# Side-chain replacements in a minibinder for a phage RyR domain protein

The target was the RyR domain containing protein of Olleya phage Harreka_1.

Target sequence: MEKLEQIAKTCHAVHRAYCLQAGIKTQPEWDEVKTEHKLTVFSTIEKILSGEIKTQAQSHKNFVSFKKSNGWEYGVNYSVDLKTNPRLVENFEHLHLEDRIKESVFLECVKSFIN

Starting binder: SDEEIEEEYEKFLKELRKILKLFVKATMKENESGDEGNEDGKEEIREVIDELNELFAKGIKKLKKAREKADDDEDDS

Predicted complex (target, then binder):
């Protein structure tokens, strides 16, 4: 069944459109996205469809848990070398407004396929 | 104020949901034929993308304004 990829393409396109308008870092078009990133997108979509992720706060907690499980932690500056990311705040409400909208856009798009 | 930010955020989500329903519907139309013969679905997708871009541009602007006003109010102490 190709439904998962259809959802991913659609939601990626919507998410990308937001990032371009907001002037923040934007992923390439779906066909150019790296495979490991696509797998992360599929995993997140599956969690939303199953009901494991229902709210923006749950979506953010999932992102933080995923990054921490890969050795990332909160830091004031983004650094690949130190594996620090300022988005790894505990509460969704502590995210900068642009990042809160970004997570909401993706979540709402996936939820639109649930009916 | 924080209430003002939350109100604008909720308005943004409400409009986003409306447009996303149209987007999903248009996507289903395009996939129905599985072929280039479904130009109506492609045109609907373009129209929805334009609406999304407009929502994003306006919504970001409104939310930034609400945030700036809340920050000014917070410094009043």
């Amino acid at each position: 069944m190709e439904k998962l990829e259809q959802i991913a393409k659609t939601c990626h396109a919507v998410h990308r459109a937001y990032c371009l308008q907001a002037g923040i870092k934007t992923q390439p078009e779906w066909d150019e996205v790296k495979t490991e990133h696509k797998l992360t997108v599929f995993s997140t979509i599956e969690k939303i469809l199953s009901g494991e992720i229902k709210t923006q706060a749950q979506s953010h907690k999932n992102f933080v848990s995923f990054k921490k499980s890969n050795g990332w932690e909160y830091g004031v500056n983004y650094s690949v070398d130190l594996k620090t990311n300022p988005r790894l705040v505990e509460n969704f409400e502590h995210l900068h407004l642009e990042d809160r909208i970004k997570e909401s856009v993706f979540l709402e798009c996936v939820k639109s396929f649930i009916n | 104020s924080d209430e003002e930010i939350e109100e604008e955020y909720e308005k943004f989500l409400k409009e986003l949901r409306k447009i996303l329903k149209l987007f999903v519907k248009a996507t289903m139309k395009e996939n129905e034929s599985g072929d280039e013969g479904n130009e109506d679905g492609k045109e609907e997708i373009r129209e929805v993308i334009d609406e999304l871009n407009e929502l994003f541009a306006k919504g970001i602007k409104k939310l930034k304004k609400a945030r700036e006003k809340a920050d000014d109010d917070e410094d009043d102490s």

All structures and effects described here were computed, with predicted complexes assessed at their interface, and none was measured.

## 1. Binder positions 16, 17 and 24

The first step put asparagine in place of Leu16, glutamate in place of Arg17 and glycine in place of Val24. It was predicted to be strongly deleterious, and the starting design remained the parent. No reliable complex emerged. Leu16 had packed against target Val105 and Glu108, Arg17 had formed a salt bridge with Glu108, and Val24 had met target Ser112 and Phe113. Charge repulsion and lost hydrophobic surface may both have contributed.

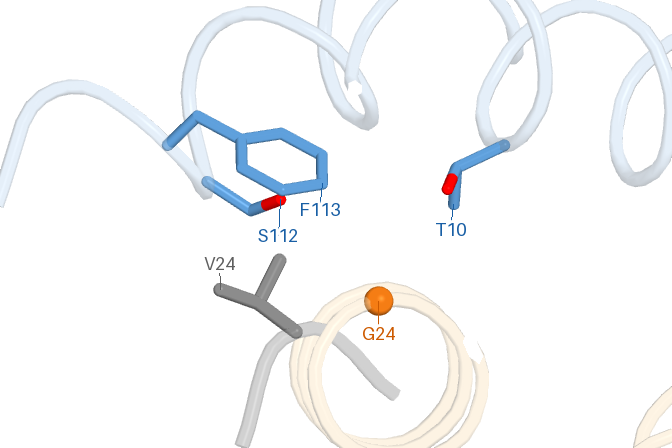
Glycine in place of Val24 near target Thr10, Ser112 and Phe113, with old side chains gray, new ones orange and target residues blue. The close-ups each come from a single predicted structure, whose polar contacts are dashed; the text counts only contacts that most of the models share.

## 2. Binder positions 5, 17, 20 and 23

Alanine in place of Ile5, tyrosine in place of Arg17, valine in place of Leu20 and aspartate in place of Phe23 scored far below the parent, which was kept. The binder could not be placed with confidence. Besides forfeiting the salt bridge, the step shortened the side chain against target Glu108 and Cys109 and put a charge where a ring had covered target Thr10 and Val14, probably a costly site to bury one.

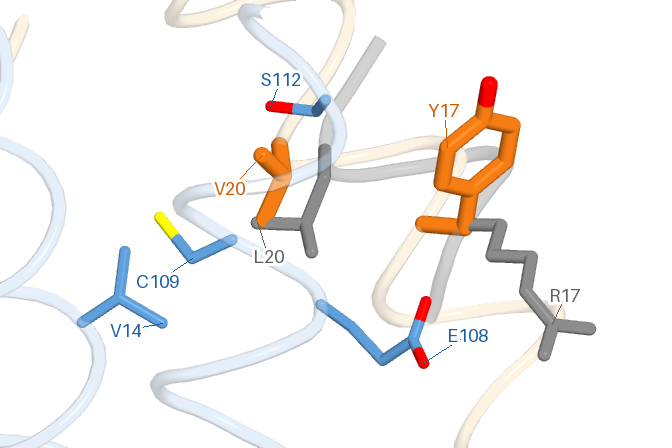
Valine in place of Leu20 and tyrosine in place of Arg17, with target Val14, Glu108, Cys109 and Ser112.

## 3. Binder positions 9, 27 and 53

Phenylalanine in place of Tyr9, valine in place of Thr27 and serine in place of Asn53 were together predicted to be neutral and were not retained. Phe9 lacked the hydrogen bond to target Ser104 but packed against target Phe92 and Arg100 as well as Ile101, suggesting that the hydroxyl was dispensable.

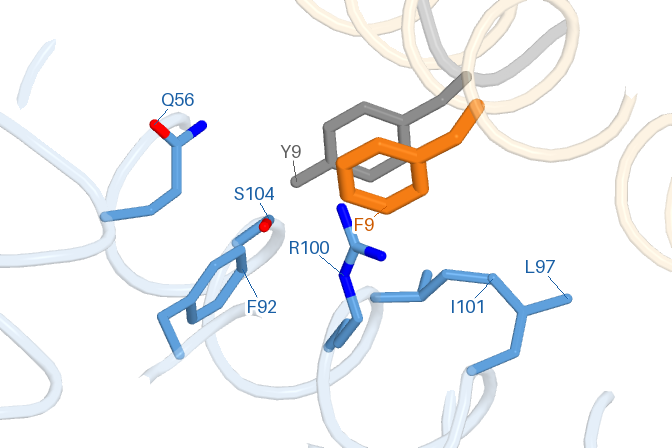
Phenylalanine in place of Tyr9, with target Phe92, Arg100, Ile101 and Ser104.

## 4. Binder positions 13, 60 and 63

With phenylalanine in place of Leu13, proline in place of Ile60 and isoleucine in place of Leu63, predicted affinity was essentially unchanged, as was the parent. Phe13 turned a glancing contact into packing on target Ile101, Ser104, Val105 and Glu108. However, Pro60 gave up target Gln21 and Ala22 and only grazed Tyr18, while Ile63 lost target Ile101. Gains and losses may have cancelled.

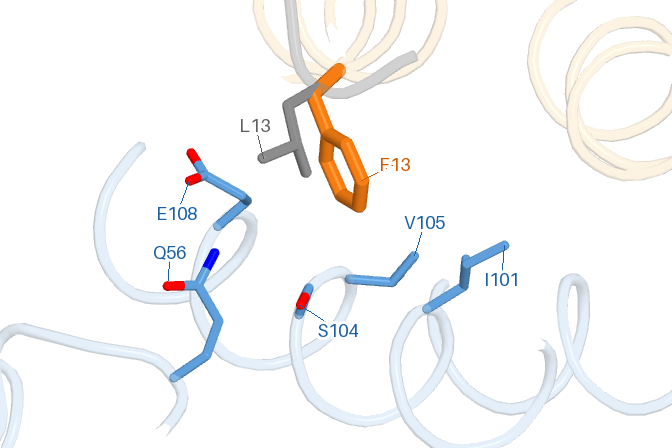
Phenylalanine in place of Leu13, with target Ile101, Ser104, Val105 and Glu108.

## 5. Binder positions 56, 57, 63 and 67

Glutamine in place of Phe56, valine in place of Ala57, valine in place of Leu63 and phenylalanine in place of Arg67 underperformed badly in silico and were discarded. No dependable pose was found. Phe56 had spanned target Ala17, Tyr18, Gln21 and Val105, a largely nonpolar patch that an amide probably suited poorly, although its effect was not isolated.

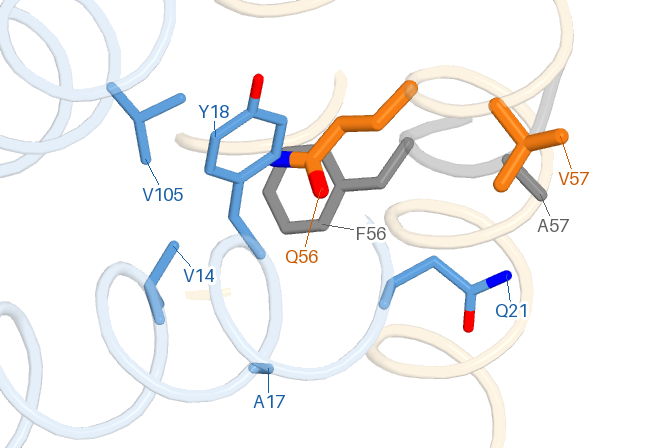
Glutamine in place of Phe56 and valine in place of Ala57, with target Ala17, Tyr18, Gln21 and Val105.

## 6. Binder positions 12, 27 and 53

Tyrosine in place of Phe12, glutamine in place of Thr27 and lysine in place of Asn53 were expected to hurt greatly and were dropped. The complex again became uncertain. Phe12 had rested on target Ile101 and Val105, whose side chains could offer a hydroxyl no partner, but longer residues at the two marginal positions might also have interfered.

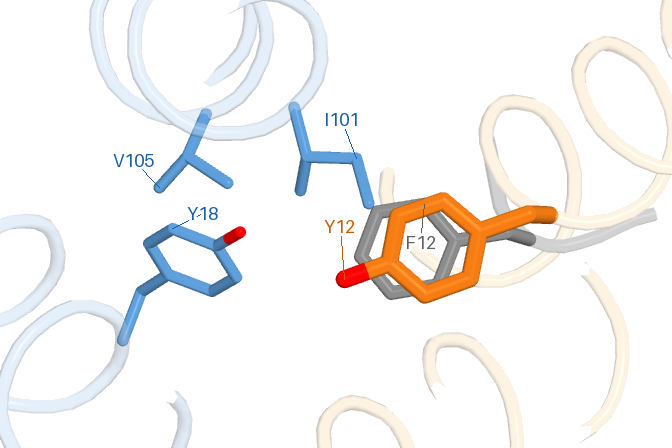
Tyrosine in place of Phe12, with target Tyr18, Ile101 and Val105.

## 7. Binder positions 24, 31 and 53

Threonine in place of Val24, tyrosine in place of Asn31 and aspartate in place of Asn53 scored level with the parent and did not displace it. Thr24, similar to valine in shape, kept the packing on target Ser112 and Phe113 and added a hydrogen bond to Ser112. Tyr31 lost the bond to target Gln6, perhaps offsetting that gain.

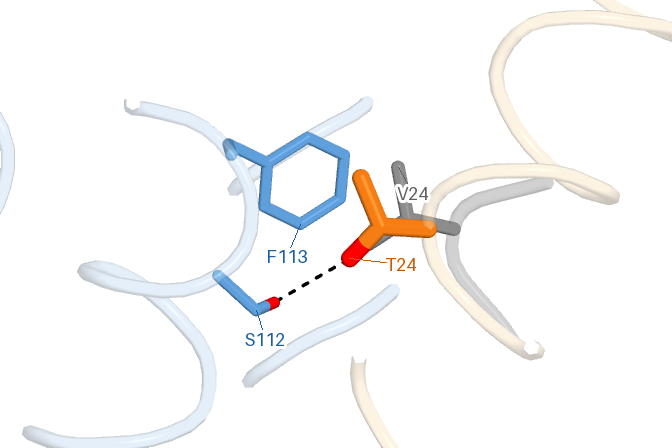
Threonine in place of Val24, with target Ser112 and Phe113.

## 8. Binder positions 28, 63 and 70

Isoleucine in place of Met28, glutamine in place of Leu63 and tyrosine in place of Ala70 were predicted to be beneficial, and this design became the parent. The binder shifted on the target. Leu63 had packed on target Leu97 and Ile101, whereas Gln63 lay against target Glu98 and hydrogen-bonded to Tyr18, so this site apparently accommodated a polar group. Ile28 and Tyr70 reached target Phe113 and Pro86, respectively, from positions previously without steady contacts. Any of the three could have contributed.

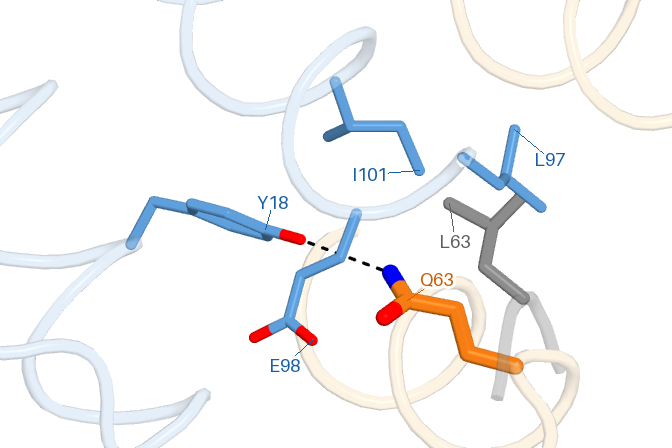
Glutamine in place of Leu63, with the old binder laid onto the new pose beside target Tyr18, Leu97, Glu98 and Ile101.

## 9. Binder positions 9, 10 and 23

Phenylalanine in place of Tyr9, glutamine in place of Glu10 and tyrosine in place of Phe23 outperformed the parent in silico and were carried forward. Phe9 traded the hydrogen bond to target Ser104 for packing, Tyr23 still covered target Thr10 and Val14, and Gln10 made no lasting contact. Elsewhere, the backbone of binder Asn53 bonded to target Gln21. These modest changes did not clearly explain the gain, particularly as Phe9 had been part of a neutral step.

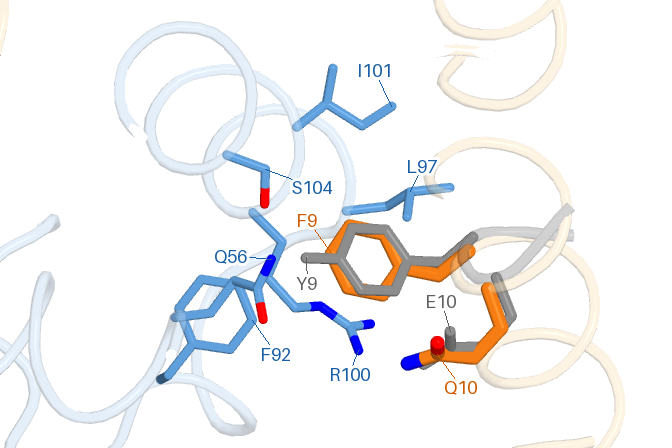
Phenylalanine in place of Tyr9 and glutamine in place of Glu10, with target Phe92, Leu97, Arg100, Ile101 and Ser104.

## 10. Binder positions 24, 27, 30 and 49

Predicted affinity was higher with alanine in place of Val24, valine in place of Thr27, leucine in place of Glu30 and leucine in place of Ile49, making this design the parent. Ala24 still met target Ser112 and Phe113, Val27 packed on target Gln6, and neither new leucine held a contact. A backbone hydrogen bond appeared between binder Leu20 and target Ser112, possibly because the smaller, helix-favoring alanine allowed a closer approach.

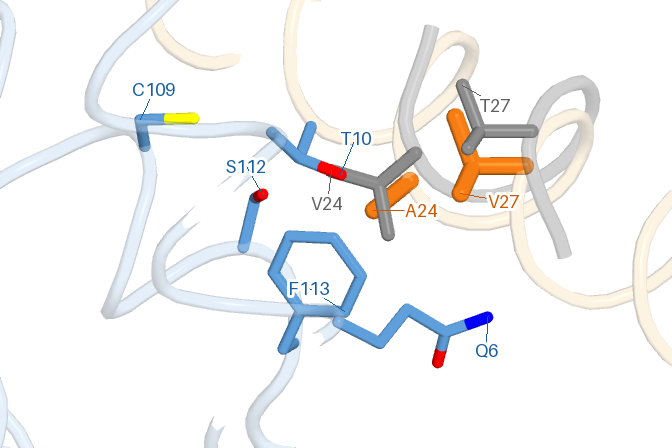
Alanine in place of Val24 and valine in place of Thr27, with target Gln6, Thr10, Ser112 and Phe113.

## 11. Binder positions 16, 23 and 24

Phenylalanine in place of Leu16, isoleucine in place of Tyr23 and glutamine in place of Ala24 scored far below the parent and were rejected. Phe16 additionally reached target Val14 and Gln24 bonded to target Ser112, but Ile23 scarcely reached target Thr10 and Val14. The Leu20 backbone bond and the Val27 packing also vanished, suggesting that added bulk and the missing ring had unsettled the binder's first helix.

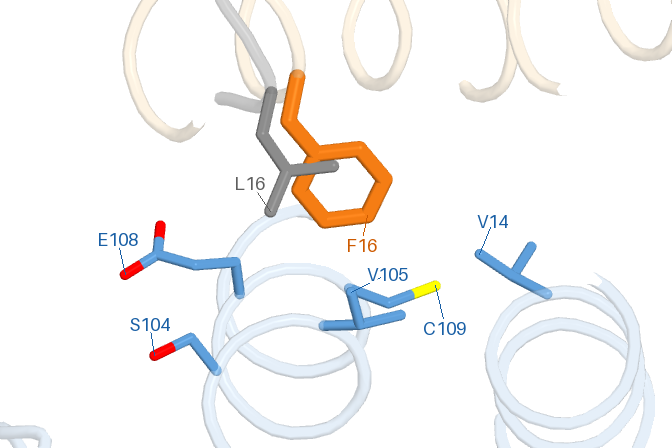
Phenylalanine in place of Leu16, with target Val14, Val105, Glu108 and Cys109.

## 12. Binder positions 11, 33 and 40

Leucine in place of Lys11, alanine in place of Ser33 and glutamine in place of Asp40 were predicted to be strongly deleterious, so the parent stood. None of these positions steadily touched the target before or after, leaving no direct explanation. The pose nevertheless moved, separating binder Leu16 from target Glu108 and binder Tyr23 from target Thr10, and breaking the Leu20 backbone bond.

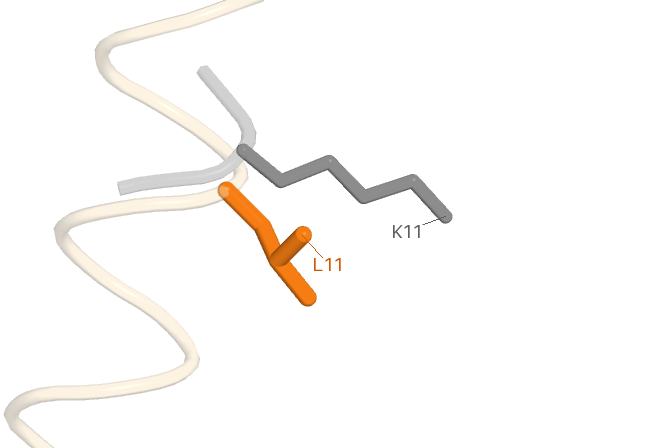
Leucine in place of Lys11, with no target residue near enough to be drawn.

## 13. Binder positions 6, 12, 56 and 60

Proline in place of Glu6, tryptophan in place of Phe12, leucine in place of Phe56 and valine in place of Ile60 were expected neither to help nor to hurt and were not adopted. In a shifted pose, Pro6 exchanged a salt bridge with target Arg100 for packing on Leu97, while Val60 preserved the contacts of Ile60. Leu56 kept only target Tyr18, but Trp12 extended from target Ile101 to Tyr18 and Val105, perhaps compensating for the lost ring.

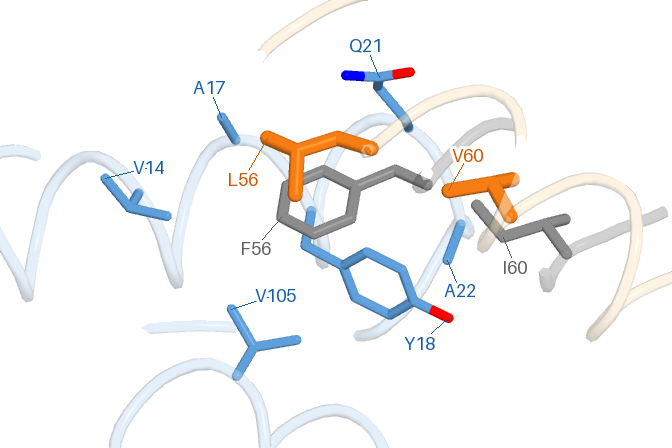
Leucine in place of Phe56 and valine in place of Ile60, with target Tyr18, Gln21, Ala22 and Val105.

## 14. Binder positions 13, 17, 24 and 60

Threonine in place of Leu13, tyrosine in place of Arg17, leucine in place of Ala24 and tryptophan in place of Ile60 underperformed severely in silico and were set aside. No credible complex was obtained. The salt bridge to target Glu108 was again forfeited, and Leu24 and Trp60 may have been too large for sites beside target Phe113 and Tyr18, respectively.

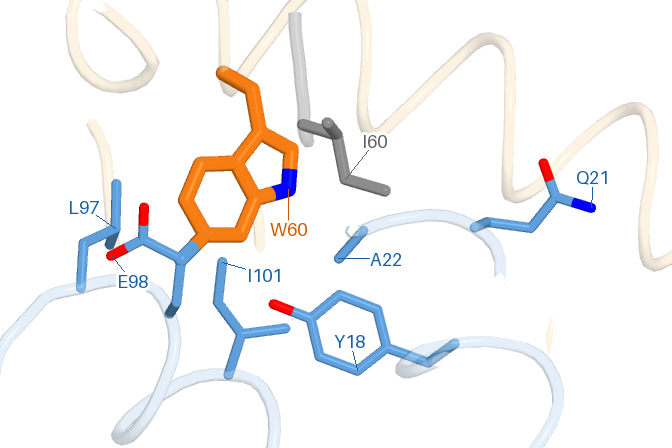
Tryptophan in place of Ile60, with target Tyr18, Gln21 and Ala22.

## 15. Binder positions 9, 13, 31 and 57

Predicted affinity was much lower with tryptophan in place of Phe9, tyrosine in place of Leu13, leucine in place of Asn31 and proline in place of Ala57, and the parent was retained. The binding mode was unresolved. Tryptophan may have crowded the site that Phe9 filled among target Phe92, Leu97, Arg100 and Ile101, or proline may have distorted the binder's second helix.

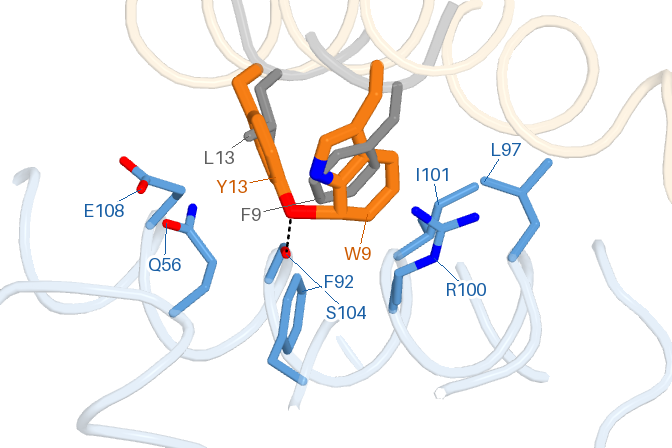
Tryptophan in place of Phe9 and tyrosine in place of Leu13, with target Phe92, Leu97, Ile101, Ser104 and Glu108.

## 16. Binder positions 30, 40 and 69

Phenylalanine in place of Leu30, lysine in place of Asp40 and glutamate in place of Lys69 were predicted to be neutral and were not kept. All three positions stayed out of steady contact with the target. Binder Asp71 gained a salt bridge to target Lys25 and binder Gln63 lost target Leu97, with no evident net effect.

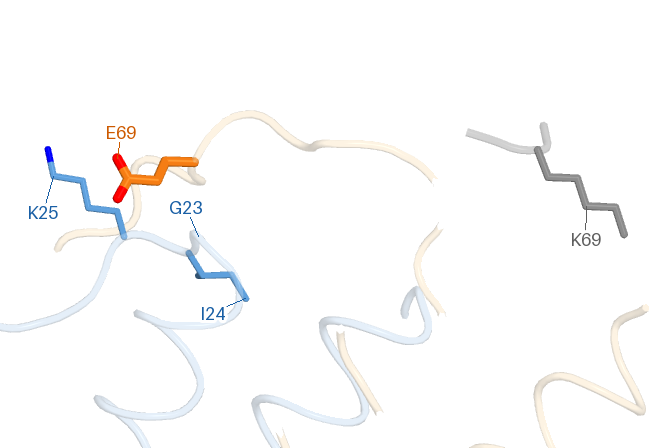
Glutamate in place of Lys69, with the old binder laid onto the new pose beside target Gly23, Ile24 and Lys25.

## What the predictions favored

The best design combined the replacements of steps 8, 9 and 10. It scored far above the starting binder, with a confidently predicted interface.

Final binder: SDEEIEEEFQKFLKELRKILKLYAKAVIKLNESGDEGNEDGKEEIREVLDELNELFAKGIKKQKKAREKYDDDEDDS

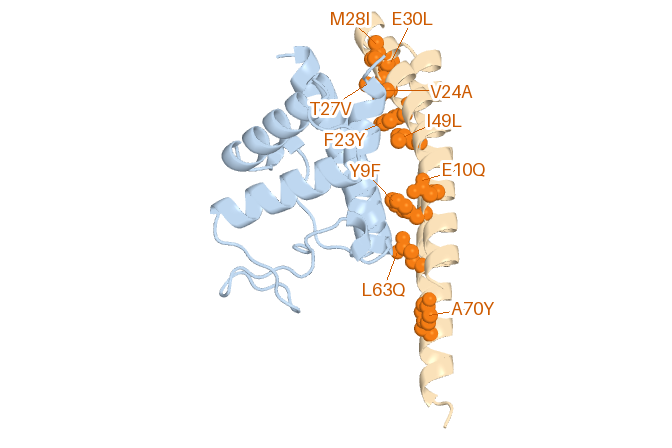
The final complex, with the target pale blue, the binder pale orange and side chains differing from the start as orange spheres.

Because replacements always came in groups, individual preferences remained inferences. On the binder's first helix, the predictions favored phenylalanine at 9 and 12 against target Ile101, leucine at 16 and 20 along target Val105, Glu108 and Cys109, and arginine at 17 paired with Glu108. They also favored an aromatic ring at 23 over target Thr10 and Val14, a small side chain at 24 beside target Ser112, and branched hydrophobic residues at 27 and 28 against target Gln6 and Phe113.

On the second helix, the favored pattern surrounded target Tyr18 with a hydrophobic residue at 56, a medium aliphatic one at 60 and a hydrogen-bonding glutamine at 63. Polar contacts flanked the core, joining binder Glu6, Asn53 and Arg67 to target Arg100, Gln21 and Glu98, respectively.

The predictions argued against removing Arg17, replacing Leu16 or Leu20, losing the ring at 23, placing glycine or a long side chain at 24, making 56 polar, or putting tryptophan at 9 or 60. Each occurred only in designs that scored far below their parent. Even positions outside the interface could not be assumed safe to change.